# Shaping an antibody interface against YcgR

An aspartate sits on a loop beside the β-strands of YcgR, the c-di-GMP-binding flagellar brake protein of Caldanaerobius. Together with those strands and a second polar loop, it forms the site for an antibody Fv. Every structure and outcome here is computed, and none comes from a measurement.

Target sequence: MDLTVGERLEISFEGNTYISQVQDVYDDGRYIISVPISRGYTVFIPLGERLKVRFFRPNGIYEFEAVLDSREKKENVEGLAIRKSGSIIRIQRRAYYRFQTVMDIKYKKNDDEDYRYGIIKDISGGGMRVVVDTALEPDDIIDILLPLGKDELNLKGKVIRSNKLDNGIELGICFINIDKWDREKIIKFIFENQRKRITKG

Starting Fv: VH: EVKLLESGPGLVQPSQTLSLTCTVSGFSLSIYRASWVRQPPGKGLEWIAAILASGNKIYNSALKSRLSINRDTSKSQVFLKMNSLQTEDTAIYFCTRSPTGRFLEYWGPGTMVTVSS VL: DIQMTQSPPSLSASLGDKVTITCQASQDIYELVAWYQQKPGKAPRQLIRYASKLELGTPSRFSGSGSGRDFSFSISNVASEDIASYYCLQSNGKATFGAGTKLEIK

Backbone model:
Amino acid sequence: MDLTVGERLEISFEGNTYISQVQDVYDDGRYIISVPISRGYTVFIPLGERLKVRFFRPNGIYEFEAVLDSREKKENVEGLAIRKSGSIIRIQRRAYYRFQTVMDIKYKKNDDEDYRYGIIKDISGGGMRVVVDTALEPDDIIDILLPLGKDELNLKGKVIRSNKLDNGIELGICFINIDKWDREKIIKFIFENQRKRITKG
Amino acid sequence: EVKLLESGPGLVQPSQTLSLTCTVSGFSLSIYRASWVRQPPGKGLEWIAAILASGNKIYNSALKSRLSINRDTSKSQVFLKMNSLQTEDTAIYFCTRSPTGRFLEYWGPGTMVTVSS
Amino acid sequence: DIQMTQSPPSLSASLGDKVTITCQASQDIYELVAWYQQKPGKAPRQLIRYASKLELGTPSRFSGSGSGRDFSFSISNVASEDIASYYCLQSNGKATFGAGTKLEIK
Repeated sequence: MDLTVGERLEISFEGNTYISQVQDVYDDGRYIISVPISRGYTVFIPLGERLKVRFFRPNGIYEFEAVLDSREKKENVEGLAIRKSGSIIRIQRRAYYRFQTVMDIKYKKNDDEDYRYGIIKDISGGGMRVVVDTALEPDDIIDILLPLGKDELNLKGKVIRSNKLDNGIELGICFINIDKWDREKIIKFIFENQRKRITKG
Repeated sequence: EVKLLESGPGLVQPSQTLSLTCTVSGFSLSIYRASWVRQPPGKGLEWIAAILASGNKIYNSALKSRLSINRDTSKSQVFLKMNSLQTEDTAIYFCTRSPTGRFLEYWGPGTMVTVSS
Repeated sequence: DIQMTQSPPSLSASLGDKVTITCQASQDIYELVAWYQQKPGKAPRQLIRYASKLELGTPSRFSGSGSGRDFSFSISNVASEDIASYYCLQSNGKATFGAGTKLEIK
């Protein structure tokens, strides 16, 4: 199971967790990862420091231990060379990474003519959390128009929870009967947009 | 084309009730929420009330005891009532449109309300 | 209700300057911030939604950033048509405006 360039990572050391990304994969098995940023500043990790690295797959969250070998600079981009020092383990079986984002969504019940609007608060390969004006009940089935950059996906969702807020209603939605291509587009969108968030700070 | 147009009494006396109407076109009040925002002369913007696409109503907490927002979707109208007017209620009152829980995308030109003896 | 603390209350700038206006929310509001421009005698115009996304027709010299509680709005290369008051708005809860920033050209 290999990491690929652009994958989002969670790096943990000394009780803190940071976001990073795979920049390169060396032939000797080392990974070059982006220097983590916390509160607007780069995070210093001593050479030889042991790290826990988490990465995300459609079927779970995976973790391995690594050691920081060296600091690298390639084309004016700083990176950390890490070497895996332990076995990869699966720490969560059915986890799609939930990407926190705010974006528009359109939805309707099956027999409605008009789409209504809502706000996504987070999204994953398996579902989303949204805020809407009109209550839906758990087990309601909805049609969803999900904007993914230049594309728009037509999905079906099932309401799994519904909670009243001061300014609307929060819904937990799971996707139903989603095909592999649509799910992969969602996961790719999440991955691309977490990269943009990391570079913006 | 989305349009919003406020109408109101212009001049009212203290302690009276303000009644404002916003007439909308180009969209449905059953799909979009409508809000009222006011601006005292020379001062900033103050959101005061909204009626959600569901018909649920939300109010600025400081003004809630004096406010009532209503709508007639068949006439494409939104109404605002404010009781117990004071001179501090002198402002331009704007009607606005937004999708669910979102930003105030379209604004009417506003209607001036002066509260004076 | 969620409070939006906007600063500064006024700015005086020369043509071509970069100016920055900030808003701080009293609680986490994600990216649910919009920025408005209001010219004298006119209704406000929405320039930016979701903290950083320019509305169609907003000049690229306008920008926004921020997430959580801290938000910034900037005008690069200030022009005479930018004389206006600027407001942030949060929409995570009941809508709340910042107090506004009046921009003048010296």

Antibody residues carry HC or LC for heavy or light chain, and unprefixed residues belong to the target. Numbering runs sequentially along each chain. Each variant is made from, and compared with, the incumbent, the best design so far.

## The loops around Asp133 and Asn167

The first mutation, LC S91T, replaces a CDR-L3 serine whose backbone hydrogen-bonds to Asn167. The variant scores above the starting design and becomes the incumbent. The threonine only grazes Asn167. HC Thr100 gains packing against Asp104, but the heavy chain loses contacts with Asp133 and Tyr117, so the contacts do not explain the gain.

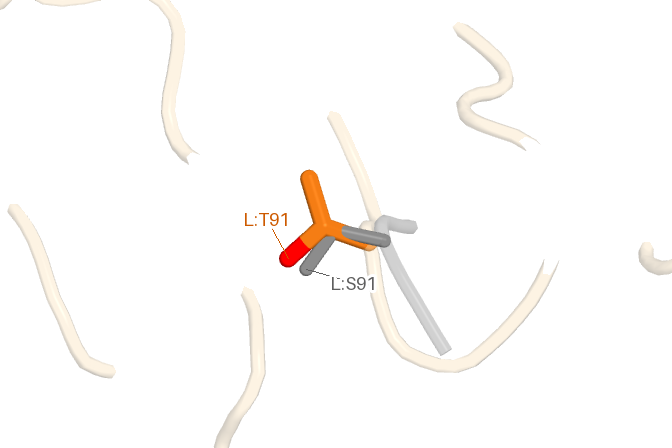
LC S91T, with no target residue near enough to draw; close-ups show the old side chain in gray, the new in orange and target residues in blue. In every panel, a dashed line is a polar contact in that particular model; only those that persist from model to model count as bonds in the text.

HC R33Q + LC Y30R + LC L32I alters an arginine salt-bridged to Asp133, a tyrosine lying against Gln100 and Val102, and a leucine touching Val102 and Ile119. This variant is predicted to bind far more weakly. It has no reliable pose, so its contacts cannot be read. Losing a charge pair while disturbing nonpolar packing is a plausible cause.

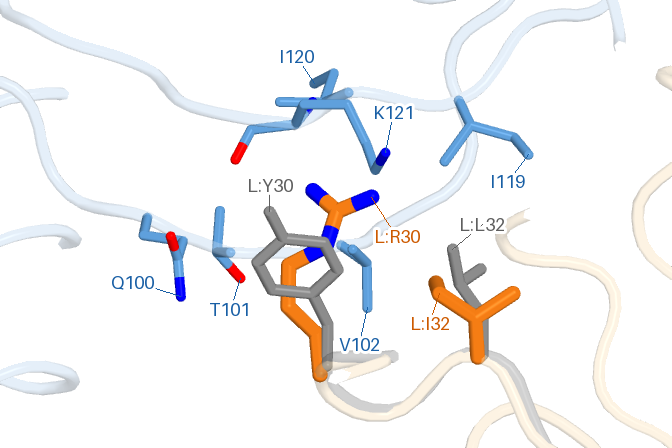
LC Y30R + LC L32I, laid onto the earlier design's pose, near Gln100, Val102, Ile119 and Lys121.

HC A53N + HC T100I changes a CDR-H2 alanine that scarcely reaches Arg116 and Asp133, and a CDR-H3 threonine resting on Asp104 and Tyr117. The pair is superior by the score and is carried forward. HC Asn53 packs against Asp133, bonds to it through its own backbone and hydrogen-bonds to Thr134. HC Ile100 meets Ile119, Val131, Val132 and Asp133, while HC Arg102 gains a salt bridge to Asp104. Both new side chains seem suited to their surroundings, one polar and one largely nonpolar, though their contributions cannot be separated.

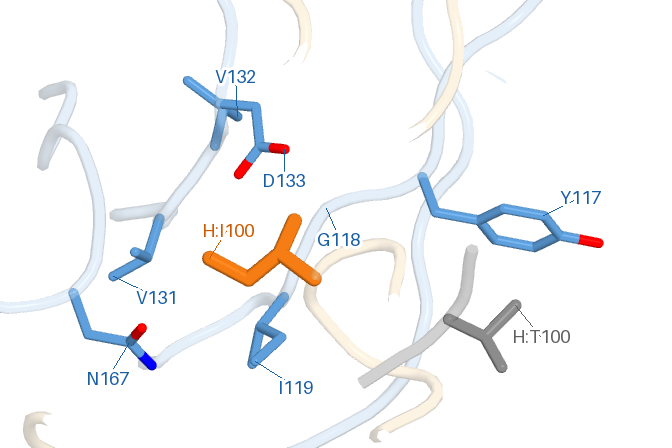
HC T100I near Ile119, Val131, Val132 and Asp133, with the earlier binder laid onto the variant's pose.

HC N53A + LC N92D removes the asparagine bonded to Asp133 and Thr134, and puts a charge on a CDR-L3 residue that hydrogen-bonds to Lys121. It scores below the incumbent. LC Asp92 forms a salt bridge with Lys121, but HC Ala53 makes only glancing contact. The new charge pair probably fails to repay the lost hydrogen bonds.

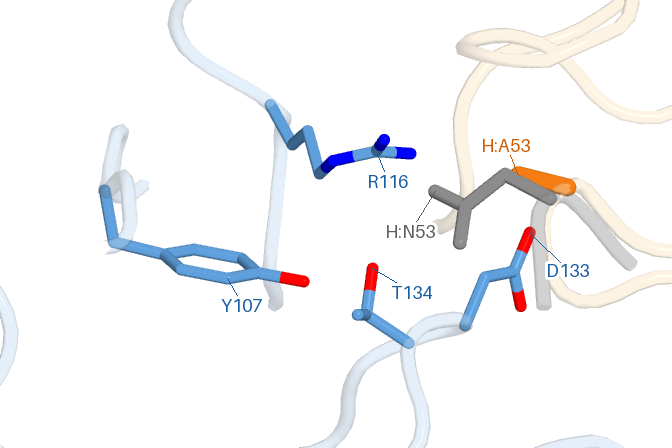
HC N53A beside Arg116, Asp133 and Thr134.

## CDR-H3 and its neighboring loops

In HC N53A + HC N56R + HC G101F, the same asparagine at Asp133 and Thr134 changes along with two loosely engaged residues: HC Asn56 near Lys164 and Ile169, and HC Gly101 near Asp104 and Ile119. Predicted binding is weaker. HC Arg56 bonds to the backbone of Leu165 and Gly168, close to the like charge of Lys164, and HC Phe101 touches Val131. However, the bonds at HC position 53 vanish, and HC Arg33 loses its packing on Asp133 and its bond to Asn167. These losses may outweigh the additions.

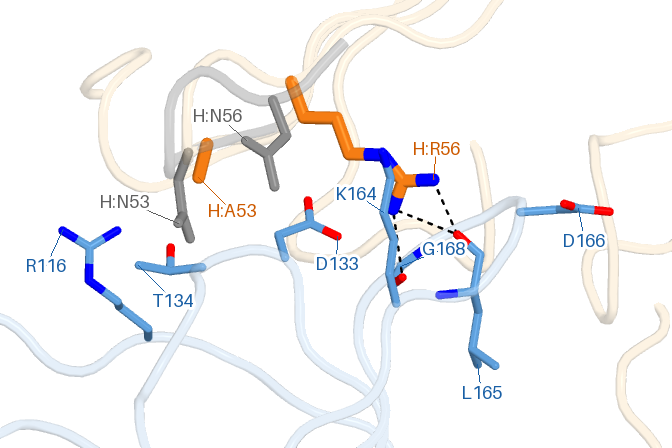
HC N56R + HC N53A with Asp133, Thr134, Lys164, Leu165 and Gly168.

HC G101F alone puts a ring where glycine only brushes Asp104 and Ile119. The variant is inferior by the score. The phenylalanine packs against both residues, yet HC Arg33 sheds the same contacts and HC Pro99 leaves Tyr117. In this version of the loop, the added bulk seems to displace useful neighbors.

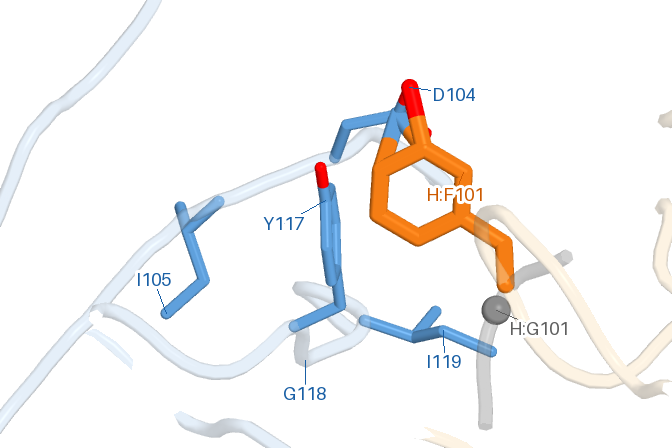
HC G101F beside Asp104, Tyr117 and Ile119.

LC G93S adds a side chain to a CDR-L3 glycine whose backbone bonds to Asn167. The result falls below the incumbent's score. The serine lacks that bond and hardly reaches Asp166, while HC Asn53 loses its hydrogen bonds and HC Ile58 leaves Asn167. Glycine permits backbone shapes that other residues resist, and this loop may need one.

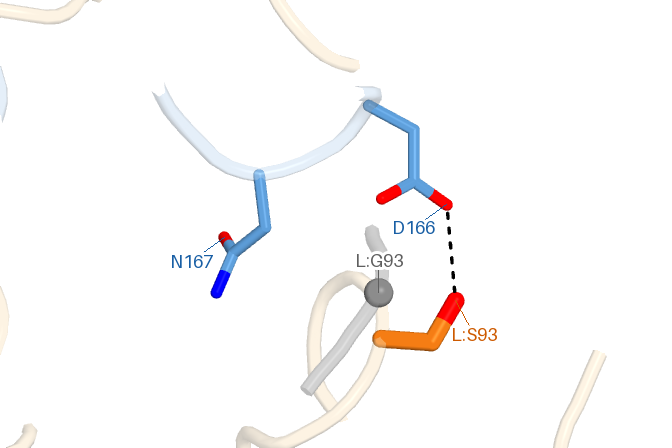
LC G93S next to Asp166 and Asn167.

HC S30T + HC G101F pairs a mutation in CDR-H1, where serine skims Arg116, with one at the glycine near Asp104 and Ile119. This combination is predicted to bind more weakly. The HC Thr30 backbone bonds to Arg116, and the ring lies on Ile119 and Val131. HC Ile100 loses Ile119 and HC Arg33 again gives up contacts, which suggests that the ring competes with its neighbors for room.

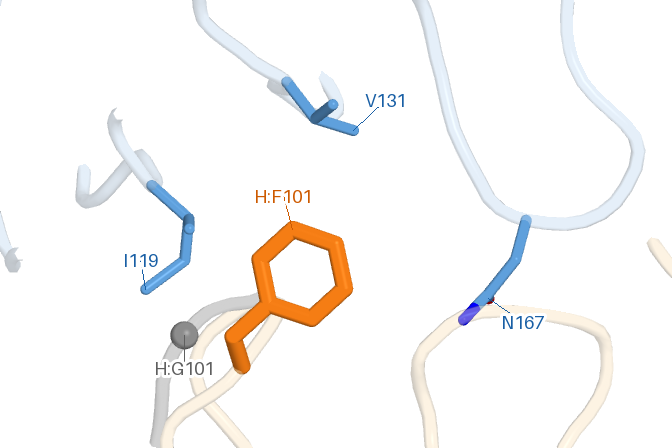
HC G101F with Ile119, Val131 and Asn167.

HC N56R + HC I100P + LC Y30L replaces the asparagine near Lys164 and Ile169, the isoleucine on Ile119 and Val131 through Asp133, and the tyrosine on Gln100 and Val102. The variant is predicted to bind more tightly, and all three mutations pass into the new incumbent.

HC Arg56 lies against Lys164 despite their like charges and bonds to the backbone of Leu165, Asp166 and Gly168. HC Pro100 meets Tyr117, Val132 and Asp133, and LC Leu30 adds Lys121 to the tyrosine's partners. HC Ile31 and HC Tyr32 also gain contacts with Tyr117. Arginine's hydrogen-bond donors suit backbone carbonyls, and proline may steady CDR-H3, but no single mutation can take the credit.

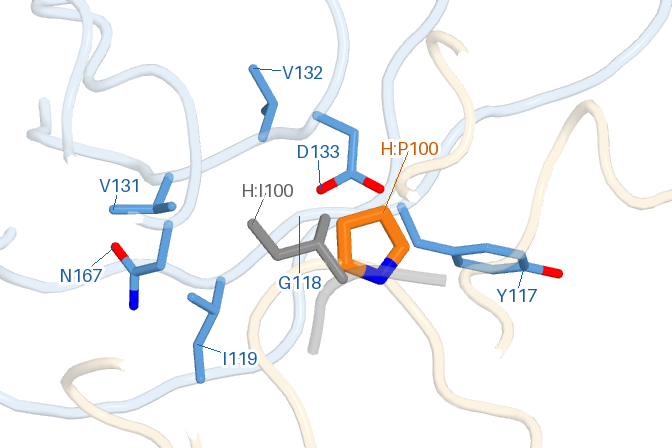
HC I100P among Tyr117, Ile119, Val132 and Asp133.

## The strand surface at Val102 and Ile119

HC G101E + LC L32F changes the glycine just within reach of Ile119 and the CDR-L1 leucine that now touches Val102, Ile119 and Lys121. It scores far below the incumbent, and no dependable pose emerges. A carboxylate near nonpolar Ile119 and acidic Asp104 could be costly, as could a rigid ring in the leucine's space.

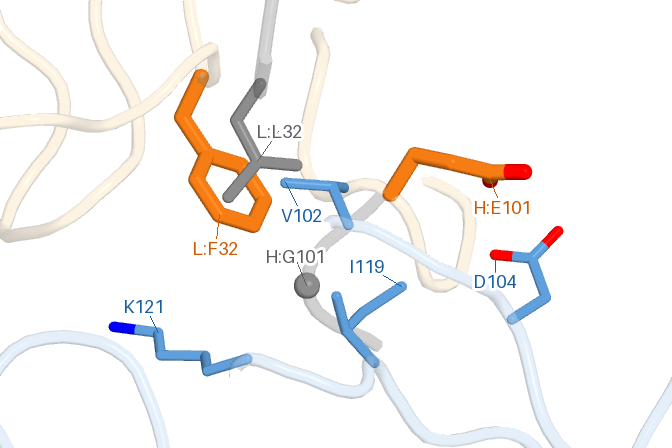
LC L32F + HC G101E with Val102, Asp104, Ile119 and Lys121.

LC L32I + LC Y50R changes that leucine together with a CDR-L2 tyrosine that covers Val102, Asp104 and Ile119 and hydrogen-bonds to Asp104. Modelled binding is much weaker. LC Arg50 makes a salt bridge with Asp104 and bonds to the Val102 backbone, while LC Ile32 keeps Val102 and Lys121. Neither packs against Ile119, so the new polar contacts appear to be a poor exchange for nonpolar coverage.

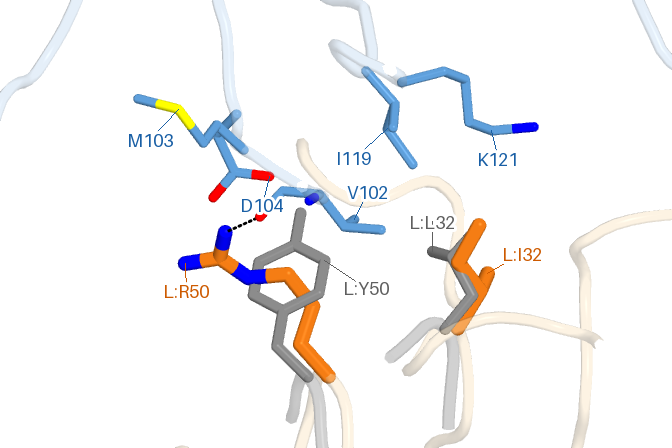
LC Y50R + LC L32I near Val102, Asp104, Ile119 and Lys121.

HC S30T + LC L32R + LC Y50T replaces the same light-chain pair over Val102 and Ile119, plus the serine whose backbone now bonds to Arg116. By the score, it is far inferior. LC Arg32 and LC Thr50 retain only Val102, and HC Thr30 lacks the bond to Arg116. Uncovering Ile119 is again a likely cost, here alongside the lost hydrogen bond to Asp104.

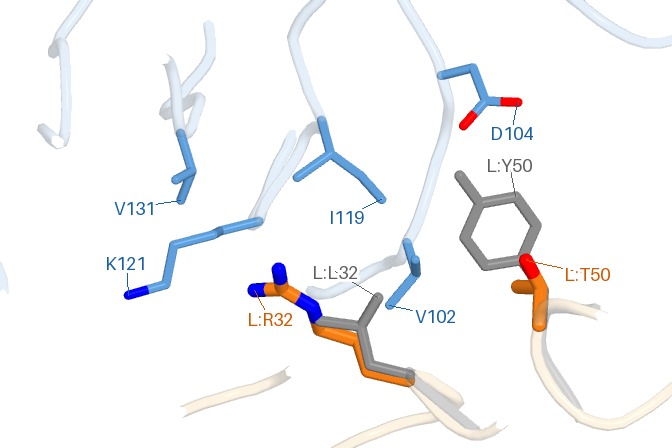
LC L32R + LC Y50T near Val102, Asp104, Ile119 and Lys121.

HC G101F now follows a proline at HC position 100, replacing a glycine in faint contact with Ile119. The variant scores about level with the incumbent, which stays. The ring reaches Ile119, Val131, Val132, Asn167 and Gly168, but HC Pro100 loses Val132 and LC Leu32 loses Ile119. Gains and losses seem to cancel. HC Arg33 keeps its contacts this time, which may explain why the same mutation costs less in this background.

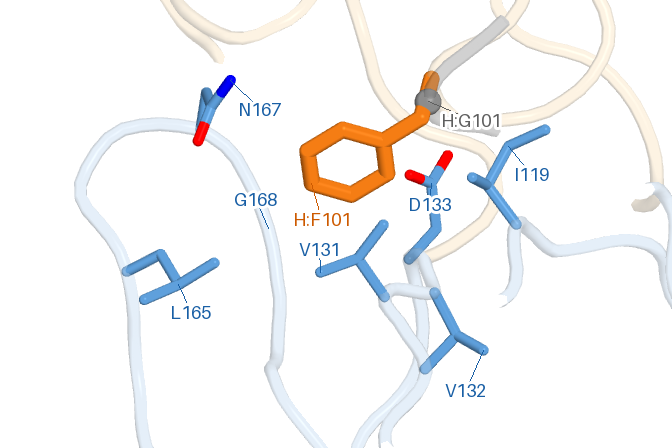
HC G101F among Ile119, Val131, Val132, Asn167 and Gly168.

## CDR-H1 and the polar rim

HC R33Y + HC P99T changes the arginine that salt-bridges Asp133 and bonds to the Asn167 backbone, along with a proline resting on Tyr117. The pair is predicted to bind more weakly. HC Tyr33 still packs against Asp133 and HC Thr99 against Tyr117, but the arginine's polar interactions are gone. Their loss is the likeliest cause, although removing the proline may also loosen CDR-H3.

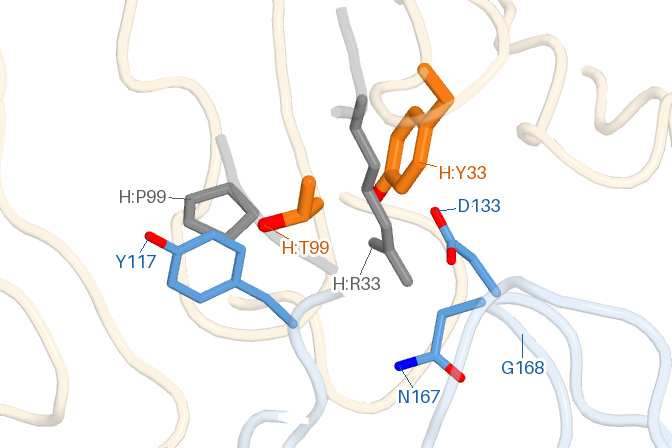
HC R33Y + HC P99T with Tyr117, Asp133 and Asn167.

HC R33Y + HC G101A combines the same replacement at Asp133 and Asn167 with a methyl group on the glycine beside Ile119. This variant scores far below the incumbent. HC Ala101 touches Ile119 and Val131, but the tyrosine scarcely meets Asp133, and neighbors lose hydrogen bonds to Tyr117 and Thr134. Every variant lacking HC Arg33 fares worse, suggesting that it anchors this region, though it is never mutated alone.

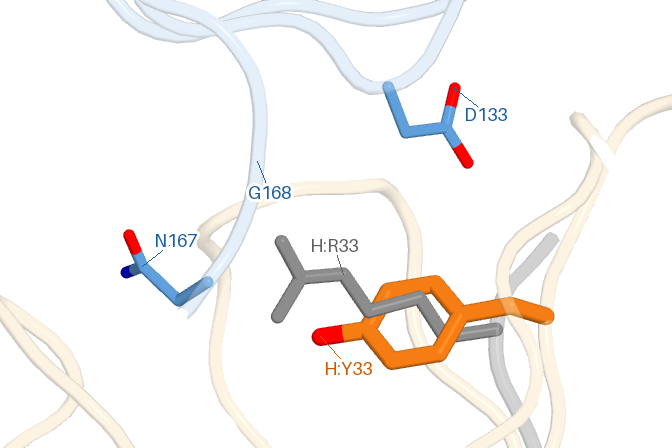
HC R33Y beside Asp133, Asn167 and Gly168.

HC S30T + HC Y32F + LC N92D alters residues that hydrogen-bond to Arg116, Tyr117 and Lys121, respectively. Predicted binding is essentially unchanged, and the mutations are not kept. HC Thr30 preserves the backbone bond, HC Phe32 keeps its packing without the hydrogen bond, and LC Asp92 salt-bridges Lys121 while its backbone still holds Asn167. Either these conservative changes each matter little or their effects offset one another.

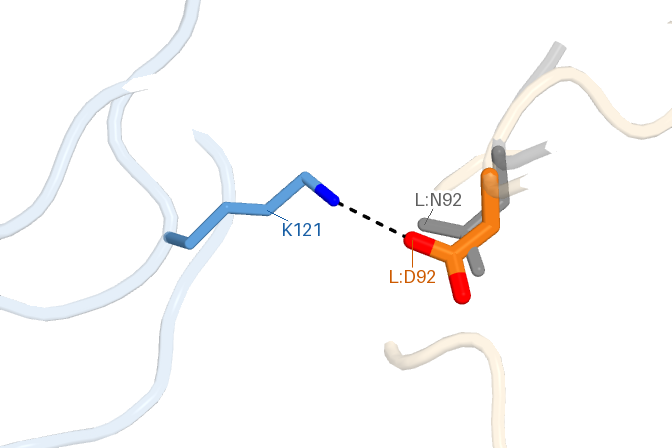
LC N92D beside Lys121.

HC I58L moves the branch point of a CDR-H2 side chain that leans on Asn167. The score is about the same, so the incumbent remains. Leucine makes the same contact, suggesting that either shape serves here.

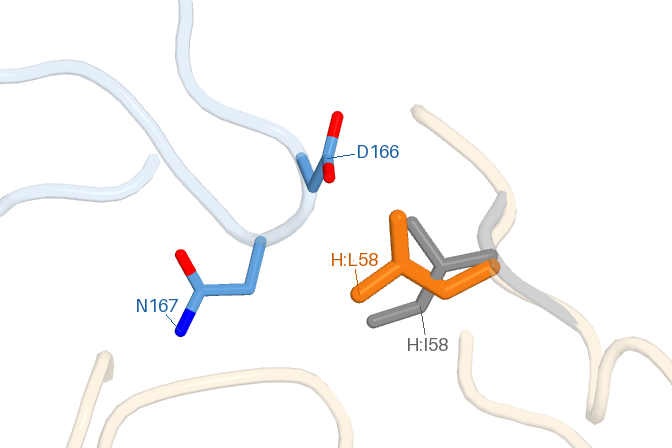
HC I58L next to Asp166 and Asn167.

## The whole interface

The best design carries HC A53N + HC N56R + HC T100P + LC Y30L + LC S91T. It scores far above the starting Fv, and its interface is predicted with confidence.

Final Fv: VH: EVKLLESGPGLVQPSQTLSLTCTVSGFSLSIYRASWVRQPPGKGLEWIAAILNSGRKIYNSALKSRLSINRDTSKSQVFLKMNSLQTEDTAIYFCTRSPPGRFLEYWGPGTMVTVSS VL: DIQMTQSPPSLSASLGDKVTITCQASQDILELVAWYQQKPGKAPRQLIRYASKLELGTPSRFSGSGSGRDFSFSISNVASEDIASYYCLQTNGKATFGAGTKLEIK

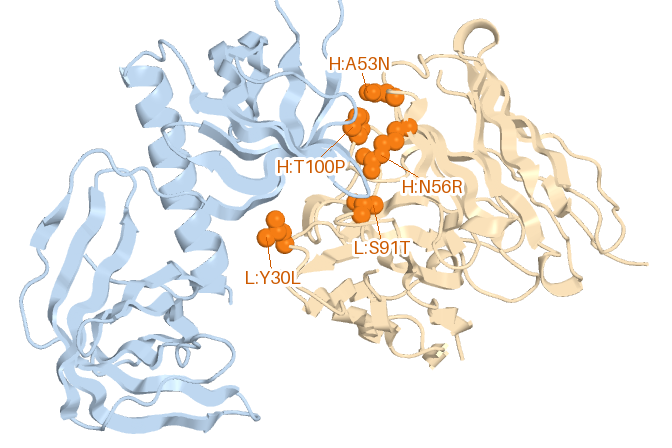
The final complex, with the target in pale blue, the binder in pale orange and side chains that differ from the start as orange spheres.

On the target's loops, the predictions favor polar side chains with enough reach: HC Arg33 to pair with Asp133, HC Asn53 to bond to Thr134, and HC Arg56 to meet the backbone around Asp166. On the strands, they favor nonpolar and aromatic cover. LC Leu32 and LC Tyr50 lie over Val102 and Ile119 with LC Leu30 alongside, while HC Pro99, HC Pro100 and a ring at HC position 32 meet Tyr117. Nearby Asp104 takes a hydrogen bond from LC Tyr50 and a salt bridge from HC Arg102. Most of these preferences are inferred from contacts and combined mutations. Single mutations support threonine at LC position 91, glycine at LC position 93, and either isoleucine or leucine at HC position 58.

The predictions disfavor variants that remove HC Arg33, shorten HC Asn53 or replace the light-chain pair over Ile119. They also give no reason to enlarge HC Gly101, where phenylalanine at best breaks even and its new contacts come at the expense of existing ones.